# A nanobody against a mycobacterial DUF4242 protein, substitution by substitution

The target is a DUF4242 domain-containing protein from Mycobacteriaceae: MAETGAEPTCYLAEWYLPELTEDSVDDLVARLDAAAAVVTDEGTPIRLLVTLSVPTDEVLYGVFNANSRDVVSRTCLAAGAPHQRLSDEIGTRIRLTHP

The starting binder is a nanobody (VHH): QVQLQESGGGLVQPGSSLRLSCAASGFPFDDYNMHWVRQAPGKGPEWVSIIYSILGLTNYATSVKGRFSISRDNPSKTLYLQMNSLRPEDSAVYYCARGRSPRSISIGGRGRIAYRGQGTQVTVSS

Predicted complex (target, then binder):
Amino acid sequence: MAETGAEPTCYLAEWYLPELTEDSVDDLVARLDAAAAVVTDEGTPIRLLVTLSVPTDEVLYGVFNANSRDVVSRTCLAAGAPHQRLSDEIGTRIRLTHP
Amino acid sequence: QVQLQESGGGLVQPGSSLRLSCAASGFPFDDYNMHWVRQAPGKGPEWVSIIYSILGLTNYATSVKGRFSISRDNPSKTLYLQMNSLRPEDSAVYYCARGRSPRSISIGGRGRIAYRGQGTQVTVSS
Repeated sequence: MAETGAEPTCYLAEWYLPELTEDSVDDLVARLDAAAAVVTDEGTPIRLLVTLSVPTDEVLYGVFNANSRDVVSRTCLAAGAPHQRLSDEIGTRIRLTHP
Repeated sequence: QVQLQESGGGLVQPGSSLRLSCAASGFPFDDYNMHWVRQAPGKGPEWVSIIYSILGLTNYATSVKGRFSISRDNPSKTLYLQMNSLRPEDSAVYYCARGRSPRSISIGGRGRIAYRGQGTQVTVSS
């Protein structure tokens, strides 16, 4: 009777950032990484796996590995970066092309 | 401390190949996008290529596309640039460089560079 998903799962956070620049993205990523490290050191695992910035849409995406959406939301708040949207238990698929 | 040390430059004839290496230390190499940048005498820096930390994706300046190949070996923390069909206009000091943010992809951009090495001279002369 085990549910799948007993392992940490991935969550997609979205930030809509007017006038998004590479400097503002770099600052936000640094704050998110630092907050995740603090939360993890306190005993609750969370990692920011990847960020994807799309400047033309003024949006930053971040993929977190964590045990719950609440952990992700708390971490983002601690970073001073409350997300506008958080999508639960996202799936990722990677396509490799031949060189 | 972030350290980047380039090697493999030299004086070669047009049409030759060279392979540059960059030994990296002082940071989690696997997590960072890595770049090559070059600077010819009296000119500003010119971006050459990127290899992303995620998926090993690559991109190149149009001036080198098809002739240069960037690669990385994460276990040895080494970045490479294979340069084929070298031309006199490729003569420059080549710098290894680390991206500013870890695990980041920018659509339509390359991201900021935070650190550069000391450089290795490539001279292509007949």

The site on the target has a largely hydrophobic strand, L48 to V54, with P55 just beyond it. Nearby, a helical stretch presents the acidic E22, D23, D26 and D33 along with V25 and V29. The binder's CDR3 loop pairs with the strand through backbone hydrogen bonds and also reaches the acidic residues, while CDR2 rests against target V50.

Residues are numbered sequentially along each chain, not by an antibody scheme. All structures and binding changes here are computed predictions, not measurements. Each variant is made from the running best and compared with it.

## CDR3 and the acidic helix

Looking at R112L, the predicted binding verdict is unfavorable. In the starting design, binder R112 lies against target E22 and forms a salt bridge with target D23. The leucine variant cannot be placed reliably, so its contacts are unknown. A reasonable inference is that a hydrocarbon side chain has little to offer this polar patch.

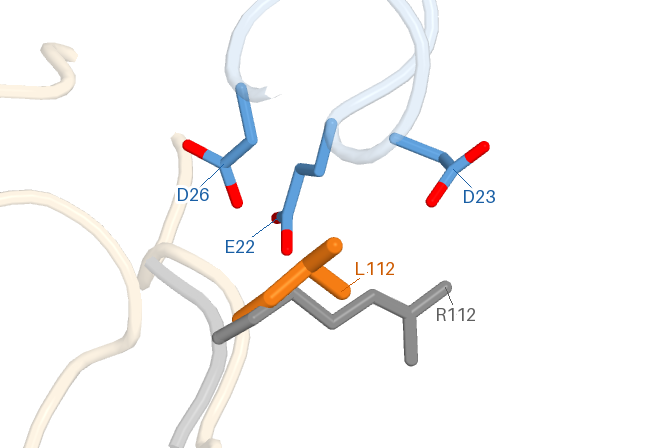
Binder substitution R112L is shown with the old side chain in gray, the new one in orange, and target E22, D23 and D26 in blue. In every panel, a dashed line is a polar contact in that particular model; the description keeps to bonds found in a majority of the models.

From what the model says, G111K likely diminishes binding. Binder G111 hydrogen-bonds to target E22 through its backbone, and with lysine there is no dependable structure. A positive charge beside a glutamate looks attractive, but glycine can adopt backbone angles that other residues resist, and the loop may need that freedom.

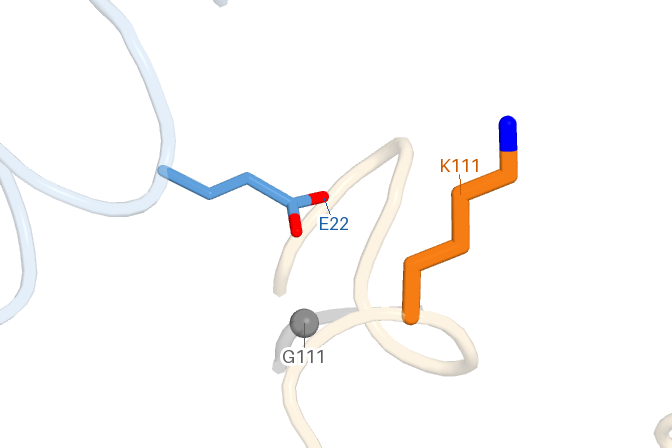
Binder G111K is overlaid on the earlier design's pose beside target E22.

Incorporating R103M is expected to reduce affinity sharply. Binder R103 forms a salt bridge with target D33, hydrogen-bonds to the backbone of target L48, leans on target L49 and pairs its backbone with target T51. Methionine leaves the binding mode uncertain. It is long and flexible but lacks arginine's charged, hydrogen-bonding tip, which probably anchors this part of the loop. The starting design remains the running best.

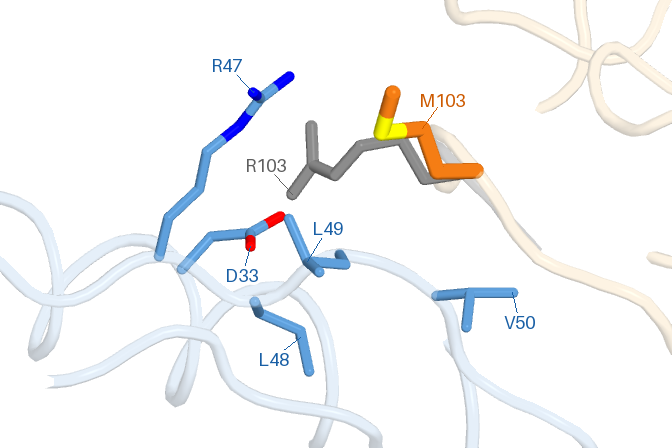
Binder R103M is shown with target D33, R47, L48, L49 and V50.

## Along the target strand

Once I54V and S106I are introduced, the nanobody is predicted to bind more tightly. In CDR2, binder V54 keeps the contact that isoleucine makes with target V50. In CDR3, position 106 trades serine's hydrogen bond to target S53 for isoleucine's packing against target P55. Covering the proline ring could explain the gain, although the two substitutions are not tested separately. Both are carried into the new running best.

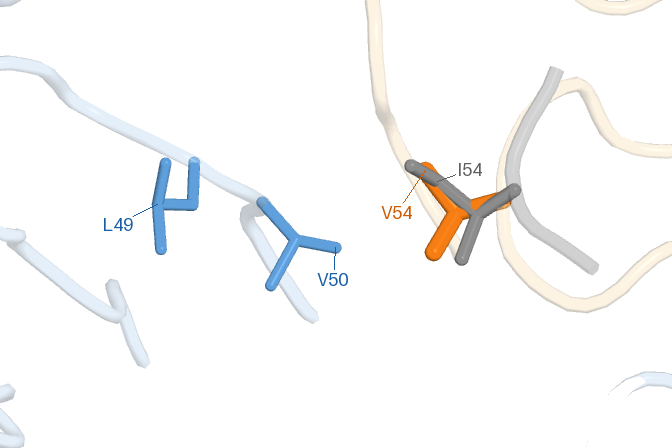
Binder I54V is shown beside target L49 and V50.

For I106T, the computed verdict is neutral. Threonine, like isoleucine, sits against target P55. Both branch at the beta carbon, so a compact branched side chain may be enough here, even with a hydroxyl group. The running best keeps I106.

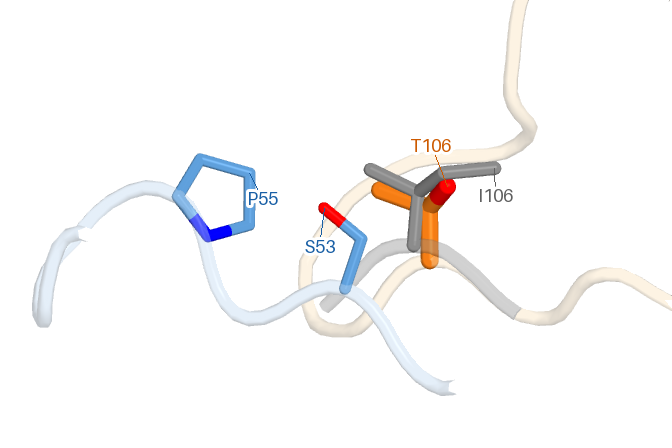
Binder I106T is shown with target S53 and P55.

## CDR3 across the helix and strand

The model suggests that S101G with G111L greatly diminishes binding. In the running best, binder S101 hydrogen-bonds to target D26, and the backbone of binder G111 to target E22. The variant has no trustworthy placement. It removes a hydroxyl at one position and restricts the backbone at the other, and either could be responsible.

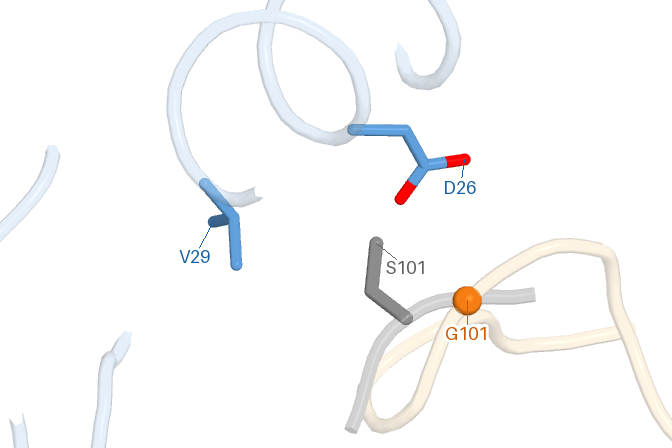
Binder S101G is overlaid on the earlier design's pose near target D26 and V29.

Incorporating G111R and R112G is predicted to reduce affinity severely. Beforehand, binder G111 bonds to target E22, while binder R112 lies against target E22 and D23 and forms a salt bridge with the latter. Afterward, the complex is too uncertain to read. The swap preserves net charge, which suggests that the placement of these residues matters more than simply having a positive charge nearby.

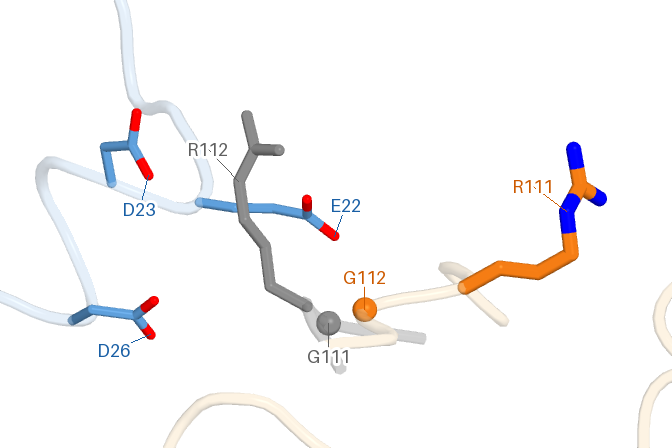
Binder G111R and R112G are shown with target E22, D23 and D26.

With R100Y and S101E, the nanobody becomes a much weaker binder in the model. Binder R100 normally forms salt bridges with target D23 and D26, and binder S101 also bonds to that D26. No reliable pose emerges for the variant. Removing a positive charge and adding a negative one plausibly turns attraction to this acidic surface into repulsion.

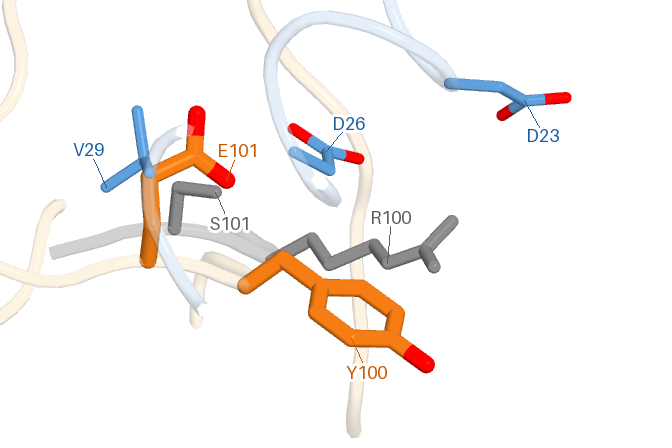
Binder R100Y and S101E are shown with target D23, D26 and V29.

Looking at S101F with R112H, the predicted verdict is strongly unfavorable. The original residues tie the binder to target D26 and to target E22 and D23, respectively, and the new contacts cannot be established. Phenylalanine is bulky and lacks serine's hydroxyl, while histidine is shorter than arginine and mostly uncharged. Their shares of the loss cannot be separated.

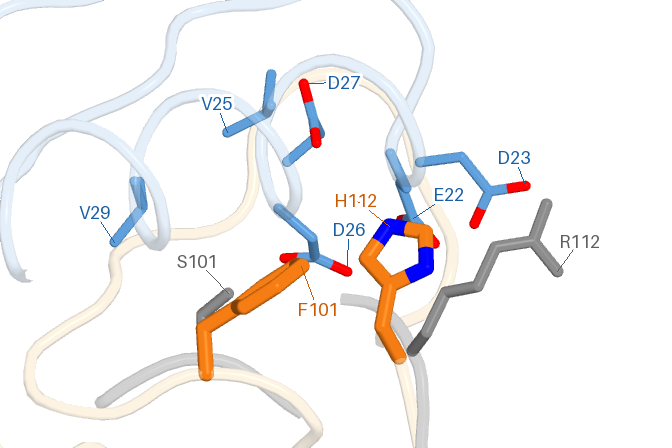
Binder S101F and R112H are overlaid on the earlier design's pose with target E22, D23, V25, D26, D27 and V29.

According to the model, R103I with I105W likely weakens binding a great deal. Binder R103 reaches target D33 and the start of the strand. Binder I105 rests on target V50 and L52 while pairing its backbone with target T51 and S53. The variant finds no convincing fit. Isoleucine cannot replace the salt bridge and tryptophan may crowd the strand, so both could contribute.

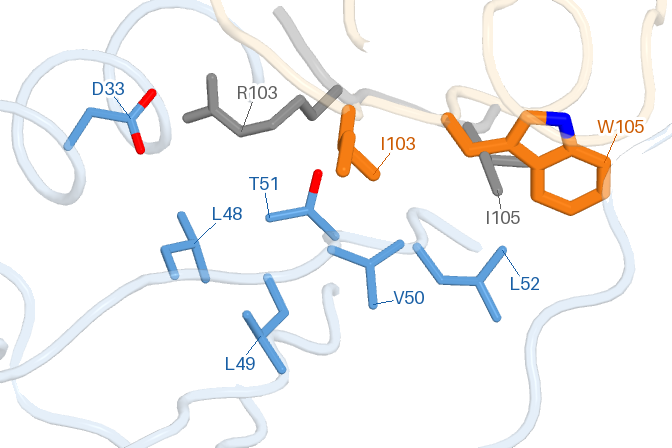
Binder R103I and I105W are shown with target D33, L48, L49, V50, T51 and L52.

Incorporating R112N is expected to boost affinity. Arginine's packing and its salt bridge with target D23 give way to hydrogen bonds from asparagine to target D23 and D26. Elsewhere, binder R103 gains a hydrogen bond to the backbone of target L49. Set beside R112L, this suggests that position 112 benefits from well-placed hydrogen bond donors and does not require a charge. N112 joins V54 and I106 in the running best.

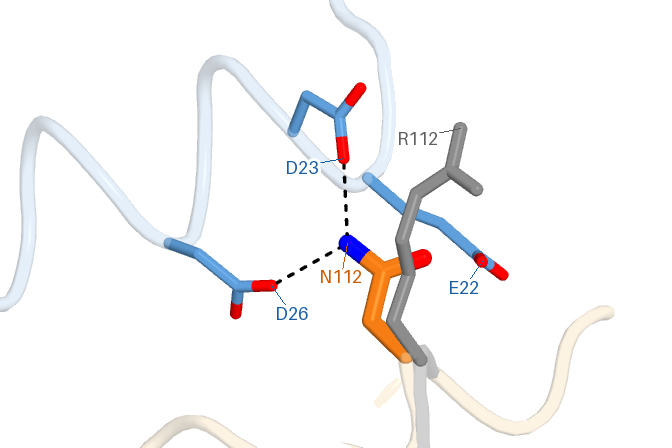
Binder R112N is shown with target E22, D23 and D26.

## Packing around the paired strands and the neighboring helix

Once V54L and G109K are introduced into the binder, its predicted binding becomes weaker. Binder L54 only grazes target V50, where valine sits closely. Binder K109 lies against target E22, which glycine hardly reaches, and against target P55.

The rest of CDR3 adjusts too. Binder S104 gains a hydrogen bond to target T51, binder I106 meets target E22 and V25, and binder R103 loses its bond to the target L49 backbone. The loosened CDR2 contact may matter, but neither substitution is isolated. Added contacts evidently do not guarantee a better design, and this pair is dropped.

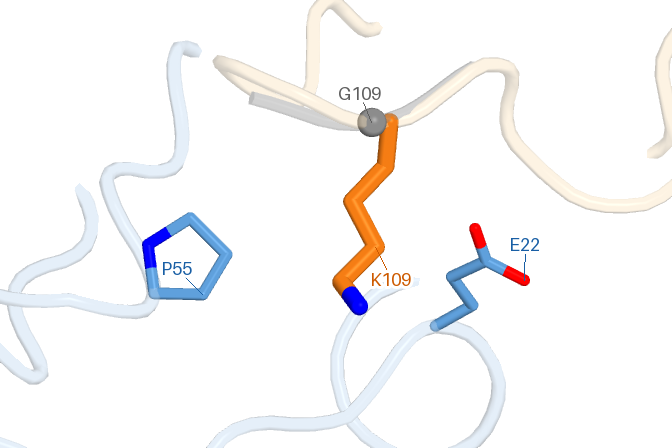
Binder G109K is shown with target E22 and P55.

From what the model says, I107M likely diminishes binding substantially. Methionine keeps isoleucine's packing against target L52 and V54 and its backbone pairing with target S53. Binder N112 gains contact with target E22, and binder R103 loses its bond to the target L49 backbone. These modest shifts do not explain so large a loss. Perhaps beta-branched isoleucine holds an extended backbone better than flexible methionine does.

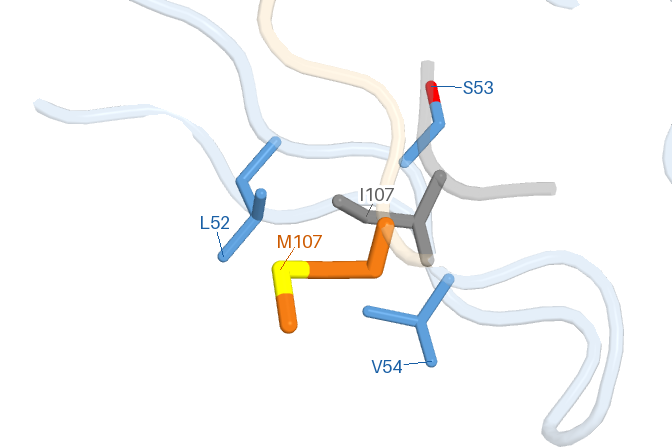
Binder I107M is shown with target L52, S53 and V54.

Incorporating S101F and N112R is predicted to cut affinity steeply. In the running best, both binder positions hydrogen-bond to target D26, and N112 also bonds to target D23. The variant's arrangement is unresolved. Restoring arginine undoes an earlier gain, but arginine is compatible with a well-defined complex in earlier designs, so phenylalanine at 101 probably adds damage of its own.

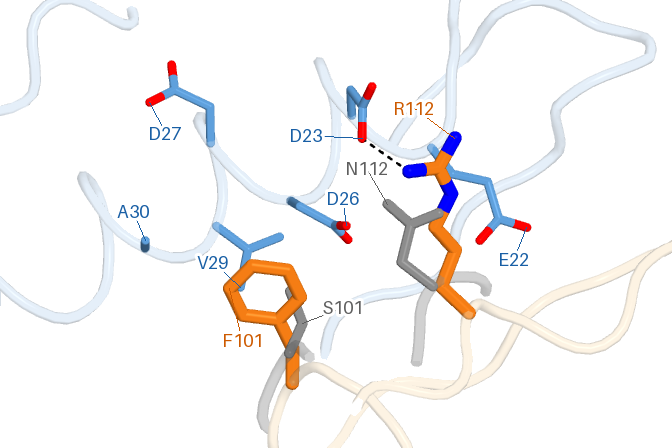
Binder S101F and N112R are shown with target E22, D23, D26, D27, V29 and A30.

With S104L and I106T, the nanobody becomes a much tighter binder in the model. Binder S104 only brushes target T51, whereas leucine settles against both T51 and V25 of the target, spanning strand and helix. Binder T106 keeps the contact with target P55 and adds packing against target S53. The gain comes despite the loss of a salt bridge from binder R100 to target D27 and of the bond from binder R103 to the target L49 backbone.

Because I106T alone is neutral in an earlier background, leucine is the likelier source, presumably by burying nonpolar surface. Both substitutions enter the running best.

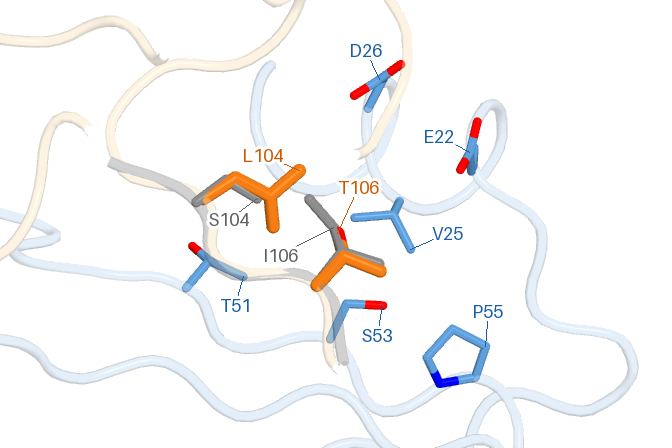
Binder S104L and I106T are shown with target E22, V25, D26, T51, S53 and P55.

For L104W, the computed binding verdict is strongly unfavorable. Leucine fits against target V25 and T51, but the tryptophan variant cannot be positioned with any certainty. Both side chains are hydrophobic, so the likely problem is shape: a broad, rigid indole may not fit between helix and strand.

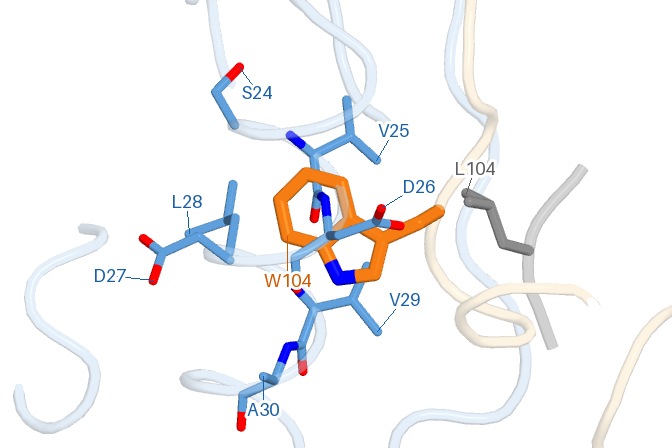
Binder L104W is overlaid on the earlier design's pose with target S24, V25, D26, D27, L28, V29 and A30.

The model indicates that R103N with L104S greatly diminishes binding. Binder N103 retains the backbone pairing with target T51 but loses arginine's contacts with target D33, L48 and L49. Binder S104 hydrogen-bonds to target T51 in place of leucine's packing.

Nearby, binder I105 leaves target V50, binder T106 switches from packing against target S53 to hydrogen-bonding with it, and binder R100 regains its salt bridge with target D27. The new polar contacts apparently cannot make up for losing both the arginine anchor and the hydrophobic contacts. Neither substitution is kept.

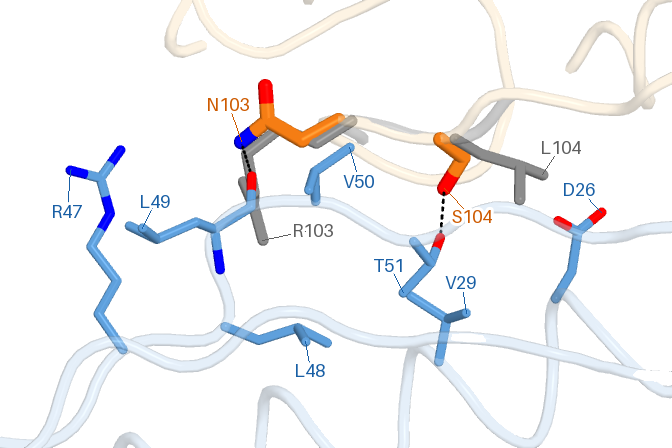
Binder R103N and L104S are shown with target D26, V29, R47, L48, L49, V50 and T51.

## The whole interface

The best design overall carries I54V, S104L, S106T and R112N, and its predicted binding is far better than that of the starting design.

Its sequence is: QVQLQESGGGLVQPGSSLRLSCAASGFPFDDYNMHWVRQAPGKGPEWVSIIYSVLGLTNYATSVKGRFSISRDNPSKTLYLQMNSLRPEDSAVYYCARGRSPRLITIGGRGNIAYRGQGTQVTVSS

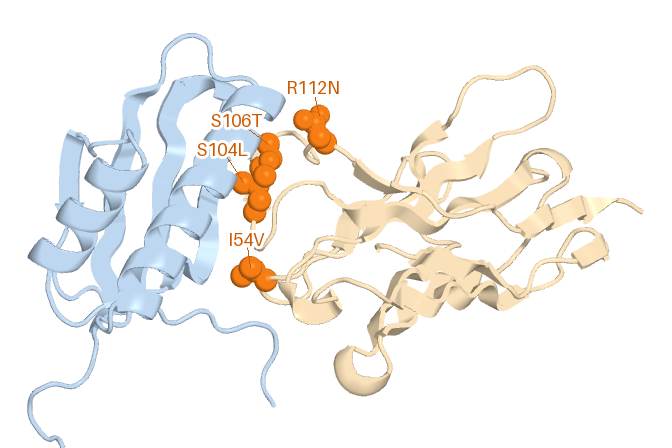
The whole final complex is shown with the target in pale blue, the binder in pale orange, and the side chains that differ from the start as orange spheres.

Along the target strand, the predictions favor a CDR3 that pairs its backbone with target T51 and S53 through binder positions 103, 105 and 107. They favor arginine at 103 to reach target D33, and leucine at 104 to span target V25 and T51. Isoleucines at 105 and 107 cover target V50, L52 and V54, although only 107 is tested alone. Position 106 accepts isoleucine or threonine against target P55. In CDR2, binder V54 rests on target V50 and binder L55 on target I94, though their individual contributions are unknown.

Against the acidic helix, the predictions favor well-placed hydrogen bond donors. Binder R100 pairs with target D23, the small S101 bonds to target D26, the backbone of G111 reaches target E22, and N112 bonds to target D23 and D26. The evidence for positions 100 and 101 comes only from paired substitutions.

The binder changes to avoid, by these predictions, are losing the arginine at 103, tryptophan at 104, methionine at 107, replacing the glycine at 111 and a purely hydrophobic side chain at 112. Bulk or negative charge at 101 is probably unwelcome too.